Engineer: The target is dephospho-CoA kinase, with this sequence: MMKIIGLTGGIGSGKSTVSRYLSQKGYSIIDADEIARQIVKPDSTVLKKLVGSFGSSILNGDGSLNRSRLAELAFTHKEEKAKLDQIMLQEIVRVILEKIQTYEKSGKEIIFIDAPLLFEAGLDKESNEIWVVDAADEVRVERVIKRDDSTREAVLARIENQMNRQEQYQRANHILNNSTTQKALYEQIDKLLKN

The starting binder is a nanobody, numbered sequentially along its chain: QVQLVESGGGLVQAGGSLRLSCAASGSISDALLAGWYRQAPGKQRELVAAIYPGGSTKYADSVKGRFTLSRDNAKNTVYLQMNSLKPEDTAVYYCNVYFVLDYWGQGTQVTVSS

Folding the sequences together gives this model.
Amino acid sequence: MMKIIGLTGGIGSGKSTVSRYLSQKGYSIIDADEIARQIVKPDSTVLKKLVGSFGSSILNGDGSLNRSRLAELAFTHKEEKAKLDQIMLQEIVRVILEKIQTYEKSGKEIIFIDAPLLFEAGLDKESNEIWVVDAADEVRVERVIKRDDSTREAVLARIENQMNRQEQYQRANHILNNSTTQKALYEQIDKLLKN
Amino acid sequence: QVQLVESGGGLVQAGGSLRLSCAASGSISDALLAGWYRQAPGKQRELVAAIYPGGSTKYADSVKGRFTLSRDNAKNTVYLQMNSLKPEDTAVYYCNVYFVLDYWGQGTQVTVSS
């Protein structure tokens, strides 16, 4: 039975460092953000569902999505917004499930689902284990300030706005601590992979 | 992963001005909607101002002429300039960005005293 690991982490935690390391070691990773960026393409499944719900007026002459028209239709009423949300989330999950099946057929022993909104999308239910990447508040703040050219106050507010750390820890099977060096982080990953 | 952080709220006297900022952790140029909603106690959340693809803007009738939405894609920031504030503008203001799913800020309180 293939093992499915959900990988998540808050702002400034360094989840991308973990994902990159796993990819370098040859593990297969399903990137939920990449899937979201790809599902609205010409002739895509999601585009067809959008046309069915909002009408052909959301298409340009070349068959591509008229994003302004979709926005006008979807954001005027909560019922229309709910239709948009349902289509998008259902399609993201459908693509993830399809990729899981493909990896299982190929004989993969372990795969990762890299999703910042893992819990919100219900992808924890598809995972055998959940790994949460975390770091000390001071380290996360410094990283985000430098990365985003942001103020300390703005970064602290962003950290407070995320899912409660205690709730994440209660749902996680493993916490990866990225407060120090990359080497220390990699050693934690290697230990988990041995098990 | 997009995180949104609002700032600029607070207490102001009627007729005054405030500027709300919403800093995003990533690019917002491709959003289907970027803007602001507000919710007063006991009321439903309502759209205040939005910017759509192509740069068109929409405002609630109650704020037209007083509020101005702008976006700085280089800084991944959405601004709401609120002038001629009224007590009826008192609410929690929420930044919202939609790509495929909603991203919401935590909200910032705006209180307009008479």

Analyst: All structures and outcomes here are computed rather than measured.

Engineer: In CDR1, the binder's Leu32 rests against the target's Arg67, Leu70 and Phe75. Is binding predicted to be better with phenylalanine in place of Leu32?

Analyst: No, worse, so the starting design remains the template. The ring keeps Arg67 and Leu70 and reaches the target's Leu65 and Met88, but leaves Phe75. It may be the wrong shape for the space leucine fills.

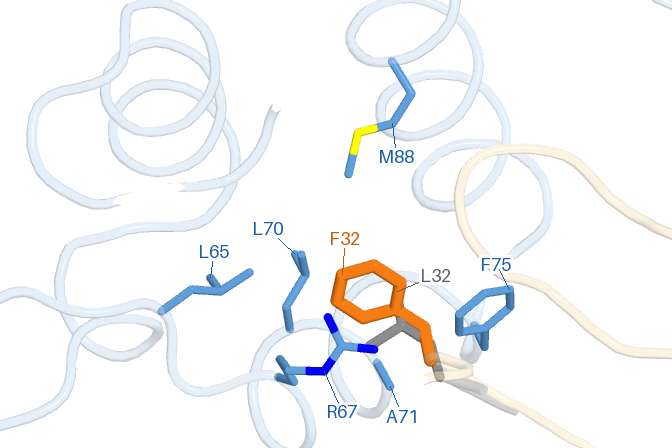
Phenylalanine in place of Leu32 near Arg67, Leu70 and Phe75, with the old side chain gray, the new one orange and target residues blue. The close-ups each come from a single predicted structure, whose polar contacts are dashed; the text counts only contacts that most of the models share.

Engineer: The binder's Tyr98, in CDR3, lies against the target's Phe75, Lys81 and Leu84 and hydrogen-bonds to Asp85. What happens to predicted binding with lysine in place of Tyr98?

Analyst: It gets much weaker, and no reliable pose emerges. Lysine probably cannot replace the ring's broad hydrophobic face, and it would bring positive charge near Lys81. Tyrosine stays.

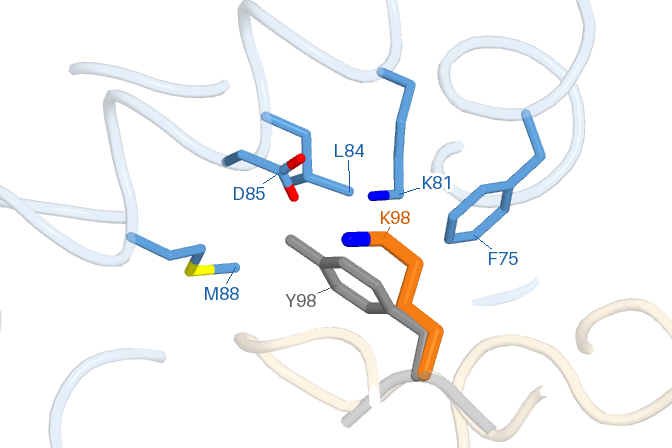
Lysine in place of Tyr98, overlaid on the template's pose, with the target's Phe75, Lys81, Leu84 and Asp85.

Engineer: The binder's Leu33, in CDR1, touches the target's Phe75. Does methionine in place of Leu33 weaken or strengthen the modelled association?

Analyst: It strengthens it, and this variant becomes the template. Methionine still touches Phe75, while the binder's Leu32 gains the target's Ala71 and the binder's Val100 gains the target's Val40. The more flexible side chain may let its neighbors settle closer.

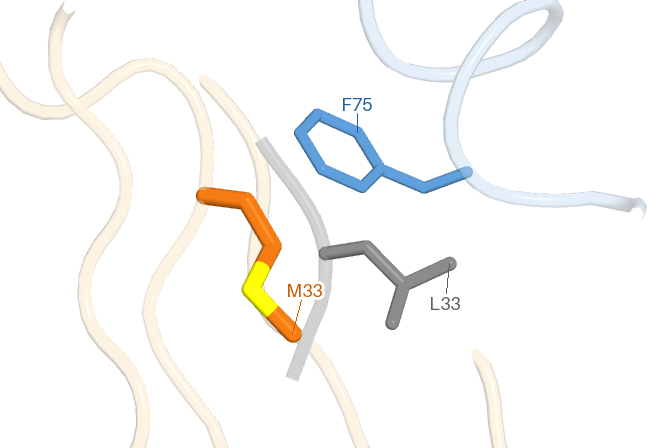
Methionine in place of Leu33, beside the target's Phe75.

Engineer: In CDR2, the binder's Pro53 sits against the target's Arg67 and Ser68, with a backbone hydrogen bond to Ser68. True or false: arginine in place of Pro53 is predicted to outperform the template.

Analyst: False, it is expected to underperform badly, with no dependable placement on the target. Losing proline may loosen the loop, and the added positive charge could repel Arg67. The template keeps proline.

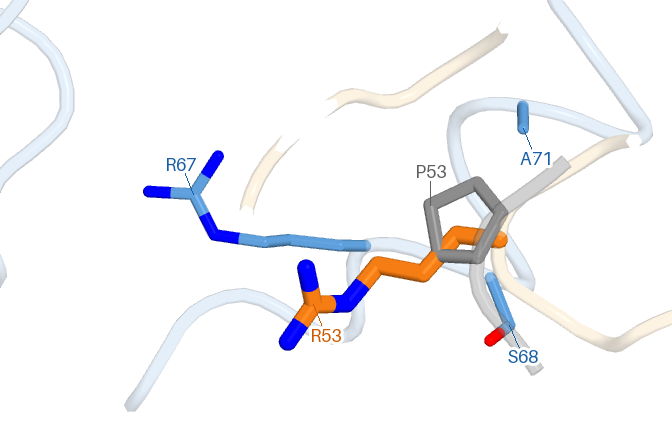
Arginine in place of Pro53, with the target's Arg67, Ser68 and Ala71.

Engineer: At that same site by Arg67 and Ser68, is binding predicted to be better with glutamine in place of the binder's Pro53?

Analyst: No, worse, so proline stays. Glutamine hydrogen-bonds to Arg67 and keeps the backbone bond to Ser68. However, the binder's Gln1 loses a hydrogen bond to the target's Lys15, and its Leu32 loses the target's Ala71. Both replacements suggest that proline's compact, rigid ring matters more than an extra polar contact.

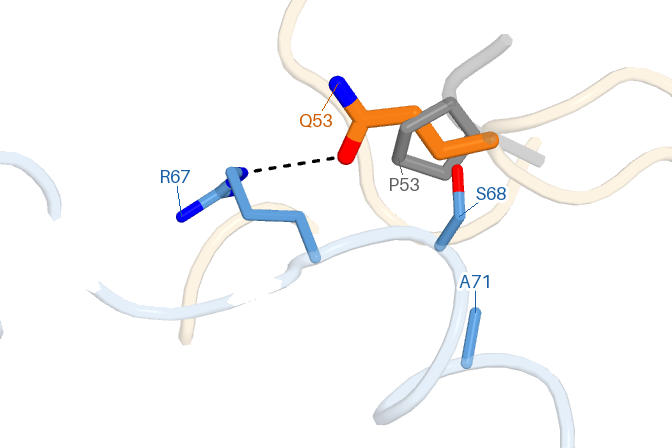
Glutamine in place of Pro53, with the target's Arg67, Ser68 and Ala71.

Engineer: The binder's Asp102, in CDR3, forms a salt bridge with the target's Lys81 but also lies near the like-charged Asp85. What happens to predicted binding with glutamate in place of Asp102?

Analyst: It is roughly unchanged, and the template keeps aspartate. Glutamate has the same salt bridge and the same unfavorable neighbor, with some packing rearranged elsewhere. Charge seems to count for more than length here.

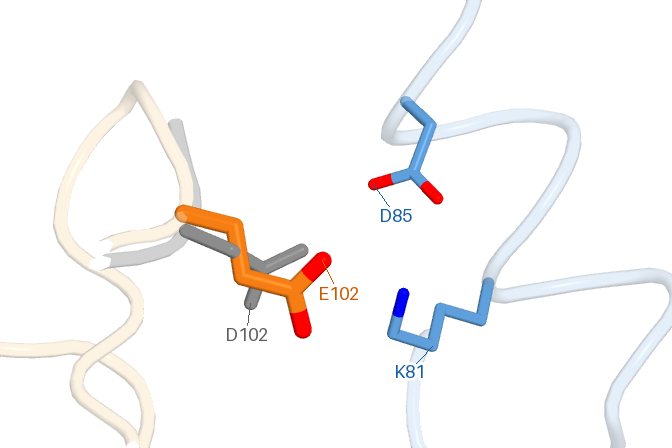
Glutamate in place of Asp102, with the target's Lys81 and Asp85.

Engineer: The binder's Leu32 now touches the target's Arg67, Leu70, Ala71 and Phe75. Does methionine in place of Leu32 weaken or strengthen the modelled association?

Analyst: It weakens it greatly, leaving no trustworthy pose, so leucine stays. Methionine is similarly hydrophobic and close in size, which suggests that leucine's branched shape matters.

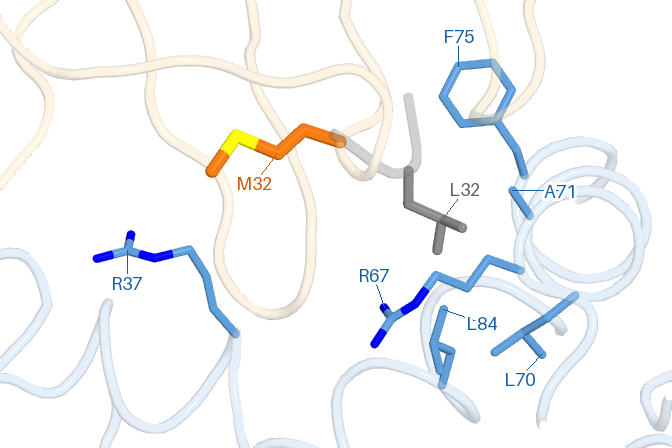
Methionine in place of Leu32, with the target's Arg67, Leu70, Ala71 and Phe75.

Engineer: The binder's Tyr52, in CDR2, lies across the target's Ala71, Glu72 and Phe75. True or false: phenylalanine in place of Tyr52 is predicted to outperform the template.

Analyst: True, and it becomes the new template. The ring keeps those contacts, and the binder's Ser56 gains a hydrogen bond to Glu72, although its Gln1 loses contacts and its Leu32 leaves Phe75. The ring apparently does the work, and removing the hydroxyl may help Glu72 meet Ser56.

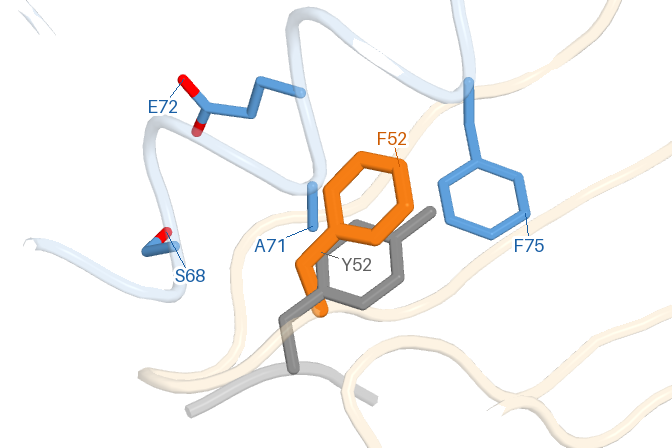
Phenylalanine in place of Tyr52, with the target's Ala71, Glu72 and Phe75.

Engineer: The binder's Ala31, in CDR1, only grazes the target's Arg67. Is binding predicted to be better with tryptophan in place of Ala31?

Analyst: No, worse, so alanine stays. The new residue hydrogen-bonds to Arg67, but only through its backbone. The binder shifts, its Phe52 leaves the target's Glu72, and its Gln44 loses a hydrogen bond to the target's Lys78. The bulky ring seems to disturb the fit without finding a surface of its own.

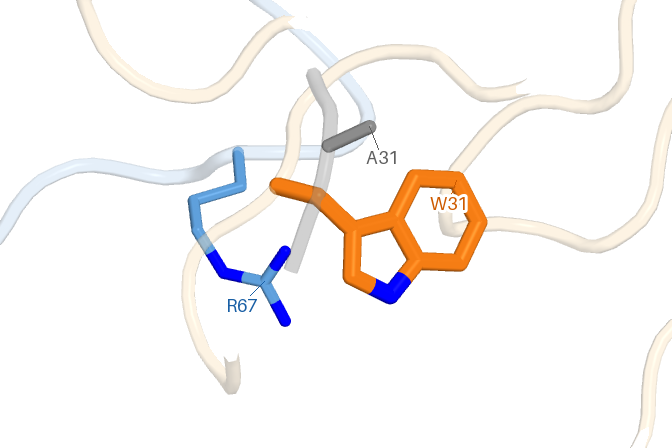
Tryptophan in place of Ala31, beside the target's Arg67.

Engineer: The binder's Phe52 covers the target's Ala71, Glu72 and Phe75. What happens to predicted binding with isoleucine in place of Phe52?

Analyst: It gets weaker, and the template keeps phenylalanine. Isoleucine reaches only Ala71, the pose moves, and the bond from the binder's Ser56 to Glu72 disappears. Spanning this stretch of target helix probably takes a flat ring.

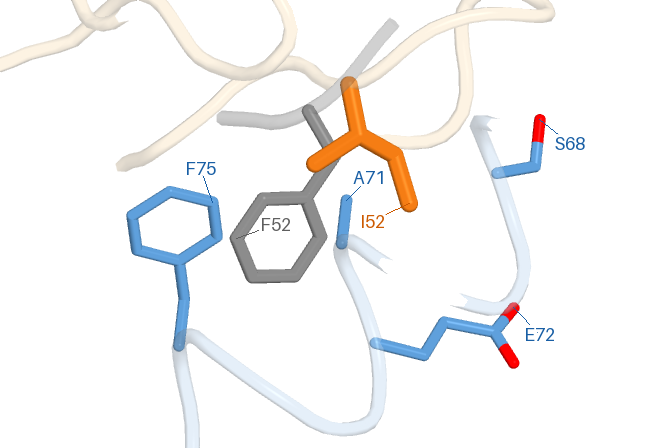
Isoleucine in place of Phe52, with the target's Ala71, Glu72 and Phe75.

Engineer: In this template, the binder's Leu32 contacts the target's Arg67, Leu70 and Ala71. Does valine in place of Leu32 weaken or strengthen the modelled association?

Analyst: It weakens it sharply, with no convincing pose, so leucine stays. Valine is branched but shorter. Since phenylalanine and methionine also fare worse, the site appears to need both leucine's reach and its shape.

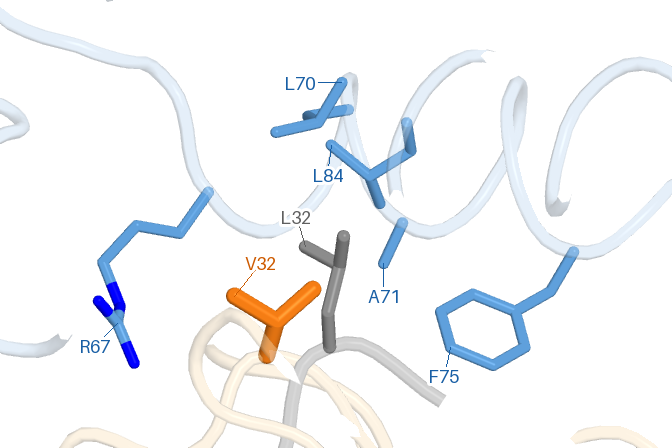
Valine in place of Leu32, with the target's Arg67, Leu70 and Ala71.

Engineer: The binder's Asp102 still pairs with the target's Lys81, close to Asp85. True or false: serine in place of Asp102 is predicted to outperform the template.

Analyst: False, it is expected to underperform, so aspartate stays. Serine removes the like-charge pairing with Asp85 but offers Lys81 only a hydrogen bond. Together with the glutamate tie, this suggests the salt bridge is worth more than the repulsion costs.

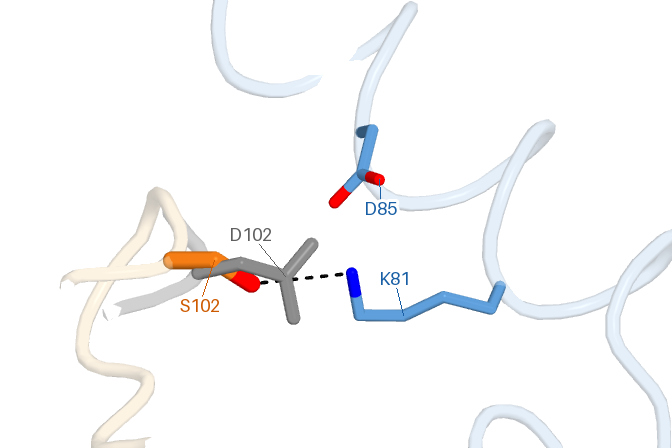
Serine in place of Asp102, with the target's Lys81 and Asp85.

Engineer: Returning to the ring over the target's Ala71, Glu72 and Phe75, is binding predicted to be better with alanine in place of the binder's Phe52?

Analyst: No, far worse, and phenylalanine stays. Alanine merely brushes the target's Ser68 and Ala71. The binder shifts and finds some new contacts, but its Pro53 no longer packs against Ser68 and its Ser56 loses Glu72. The decline from phenylalanine through isoleucine to alanine fits a need to cover this surface.

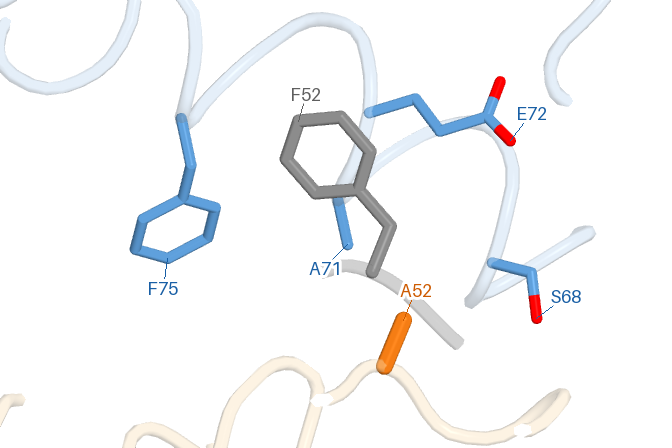
Alanine in place of Phe52, with the target's Ser68, Ala71, Glu72 and Phe75.

Engineer: The binder's Met33 leans on the target's Phe75. What happens to predicted binding with proline in place of Met33?

Analyst: It gets much weaker, and no credible pose is found. Proline lacks the reach of leucine or methionine and may distort the CDR1 backbone. Methionine stays.

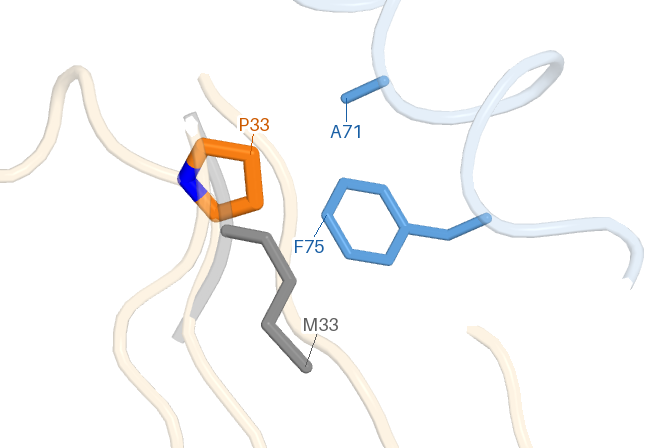
Proline in place of Met33, overlaid on the template's pose, with the target's Ala71 and Phe75.

Engineer: The binder's Val100, in CDR3, touches the target's Ala36, Ile39 and Met88. Does tryptophan in place of Val100 weaken or strengthen the modelled association?

Analyst: It strengthens it, so this variant becomes the template. Tryptophan keeps Ala36 and Met88 and trades Ile39 for the target's Val40, Leu50, Leu65 and Leu70, apparently filling a hydrophobic pocket that valine leaves partly empty. The pose shifts, bringing the binder's Phe99, Tyr103 and Gln106 against the target's Arg37, Asp33 and Ile11, respectively. The binder's Leu32 loses Leu70 and Ala71.

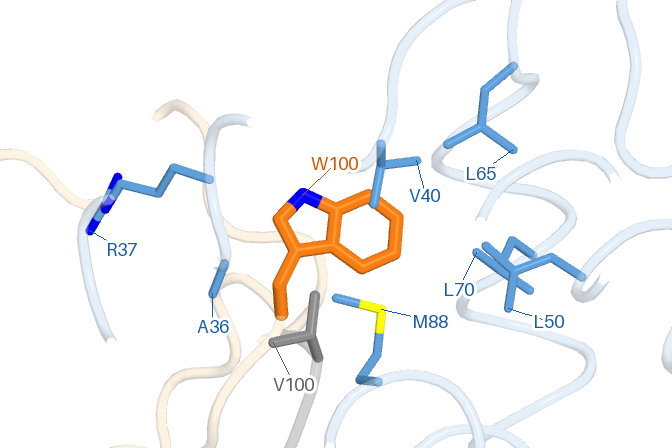
Tryptophan in place of Val100, with the target's Ala36, Val40, Leu50, Leu65, Leu70 and Met88.

Engineer: Which design comes out best overall?

Analyst: The one with methionine in place of Leu33, phenylalanine in place of Tyr52 and tryptophan in place of Val100. It is predicted to bind far better than the start, with a confidently modelled interface.

Its sequence is: QVQLVESGGGLVQAGGSLRLSCAASGSISDALMAGWYRQAPGKQRELVAAIFPGGSTKYADSVKGRFTLSRDNAKNTVYLQMNSLKPEDTAVYYCNVYFWLDYWGQGTQVTVSS

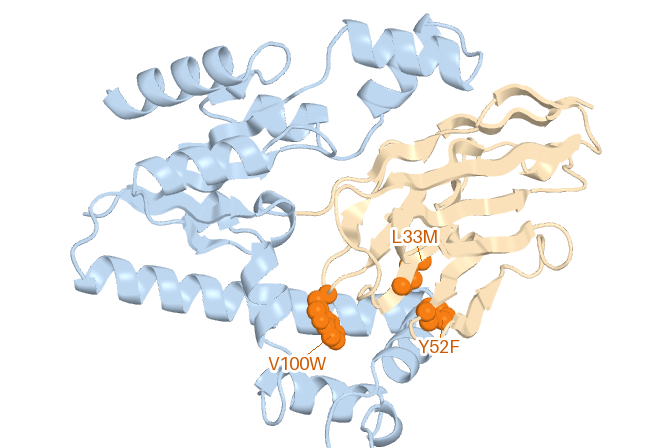
The final complex, with the target pale blue, the binder pale orange and the side chains that differ from the start as orange spheres.

Engineer: What does this target want from a binder?

Analyst: The predictions favor hydrophobic side chains matched to each site. Binder position 100 suits a large ring in the target's pocket around Val40, Leu70 and Met88. The target's Phe75 is best met by phenylalanine at binder position 52, methionine at 33 and tyrosine at 98. Proline at 53 and an acidic residue at 102, facing the target's Lys81, are also favored. Leucine beats every alternative tried at 32, though those comparisons precede the shift that comes with Trp100.

The predictions disfavor positive charge at 53 or 98, a smaller nonaromatic residue at 52, proline at 33 and losing the charge at 102. Bulk appears to help where a pocket can receive it, as at 100, and to hurt at a glancing contact such as 31.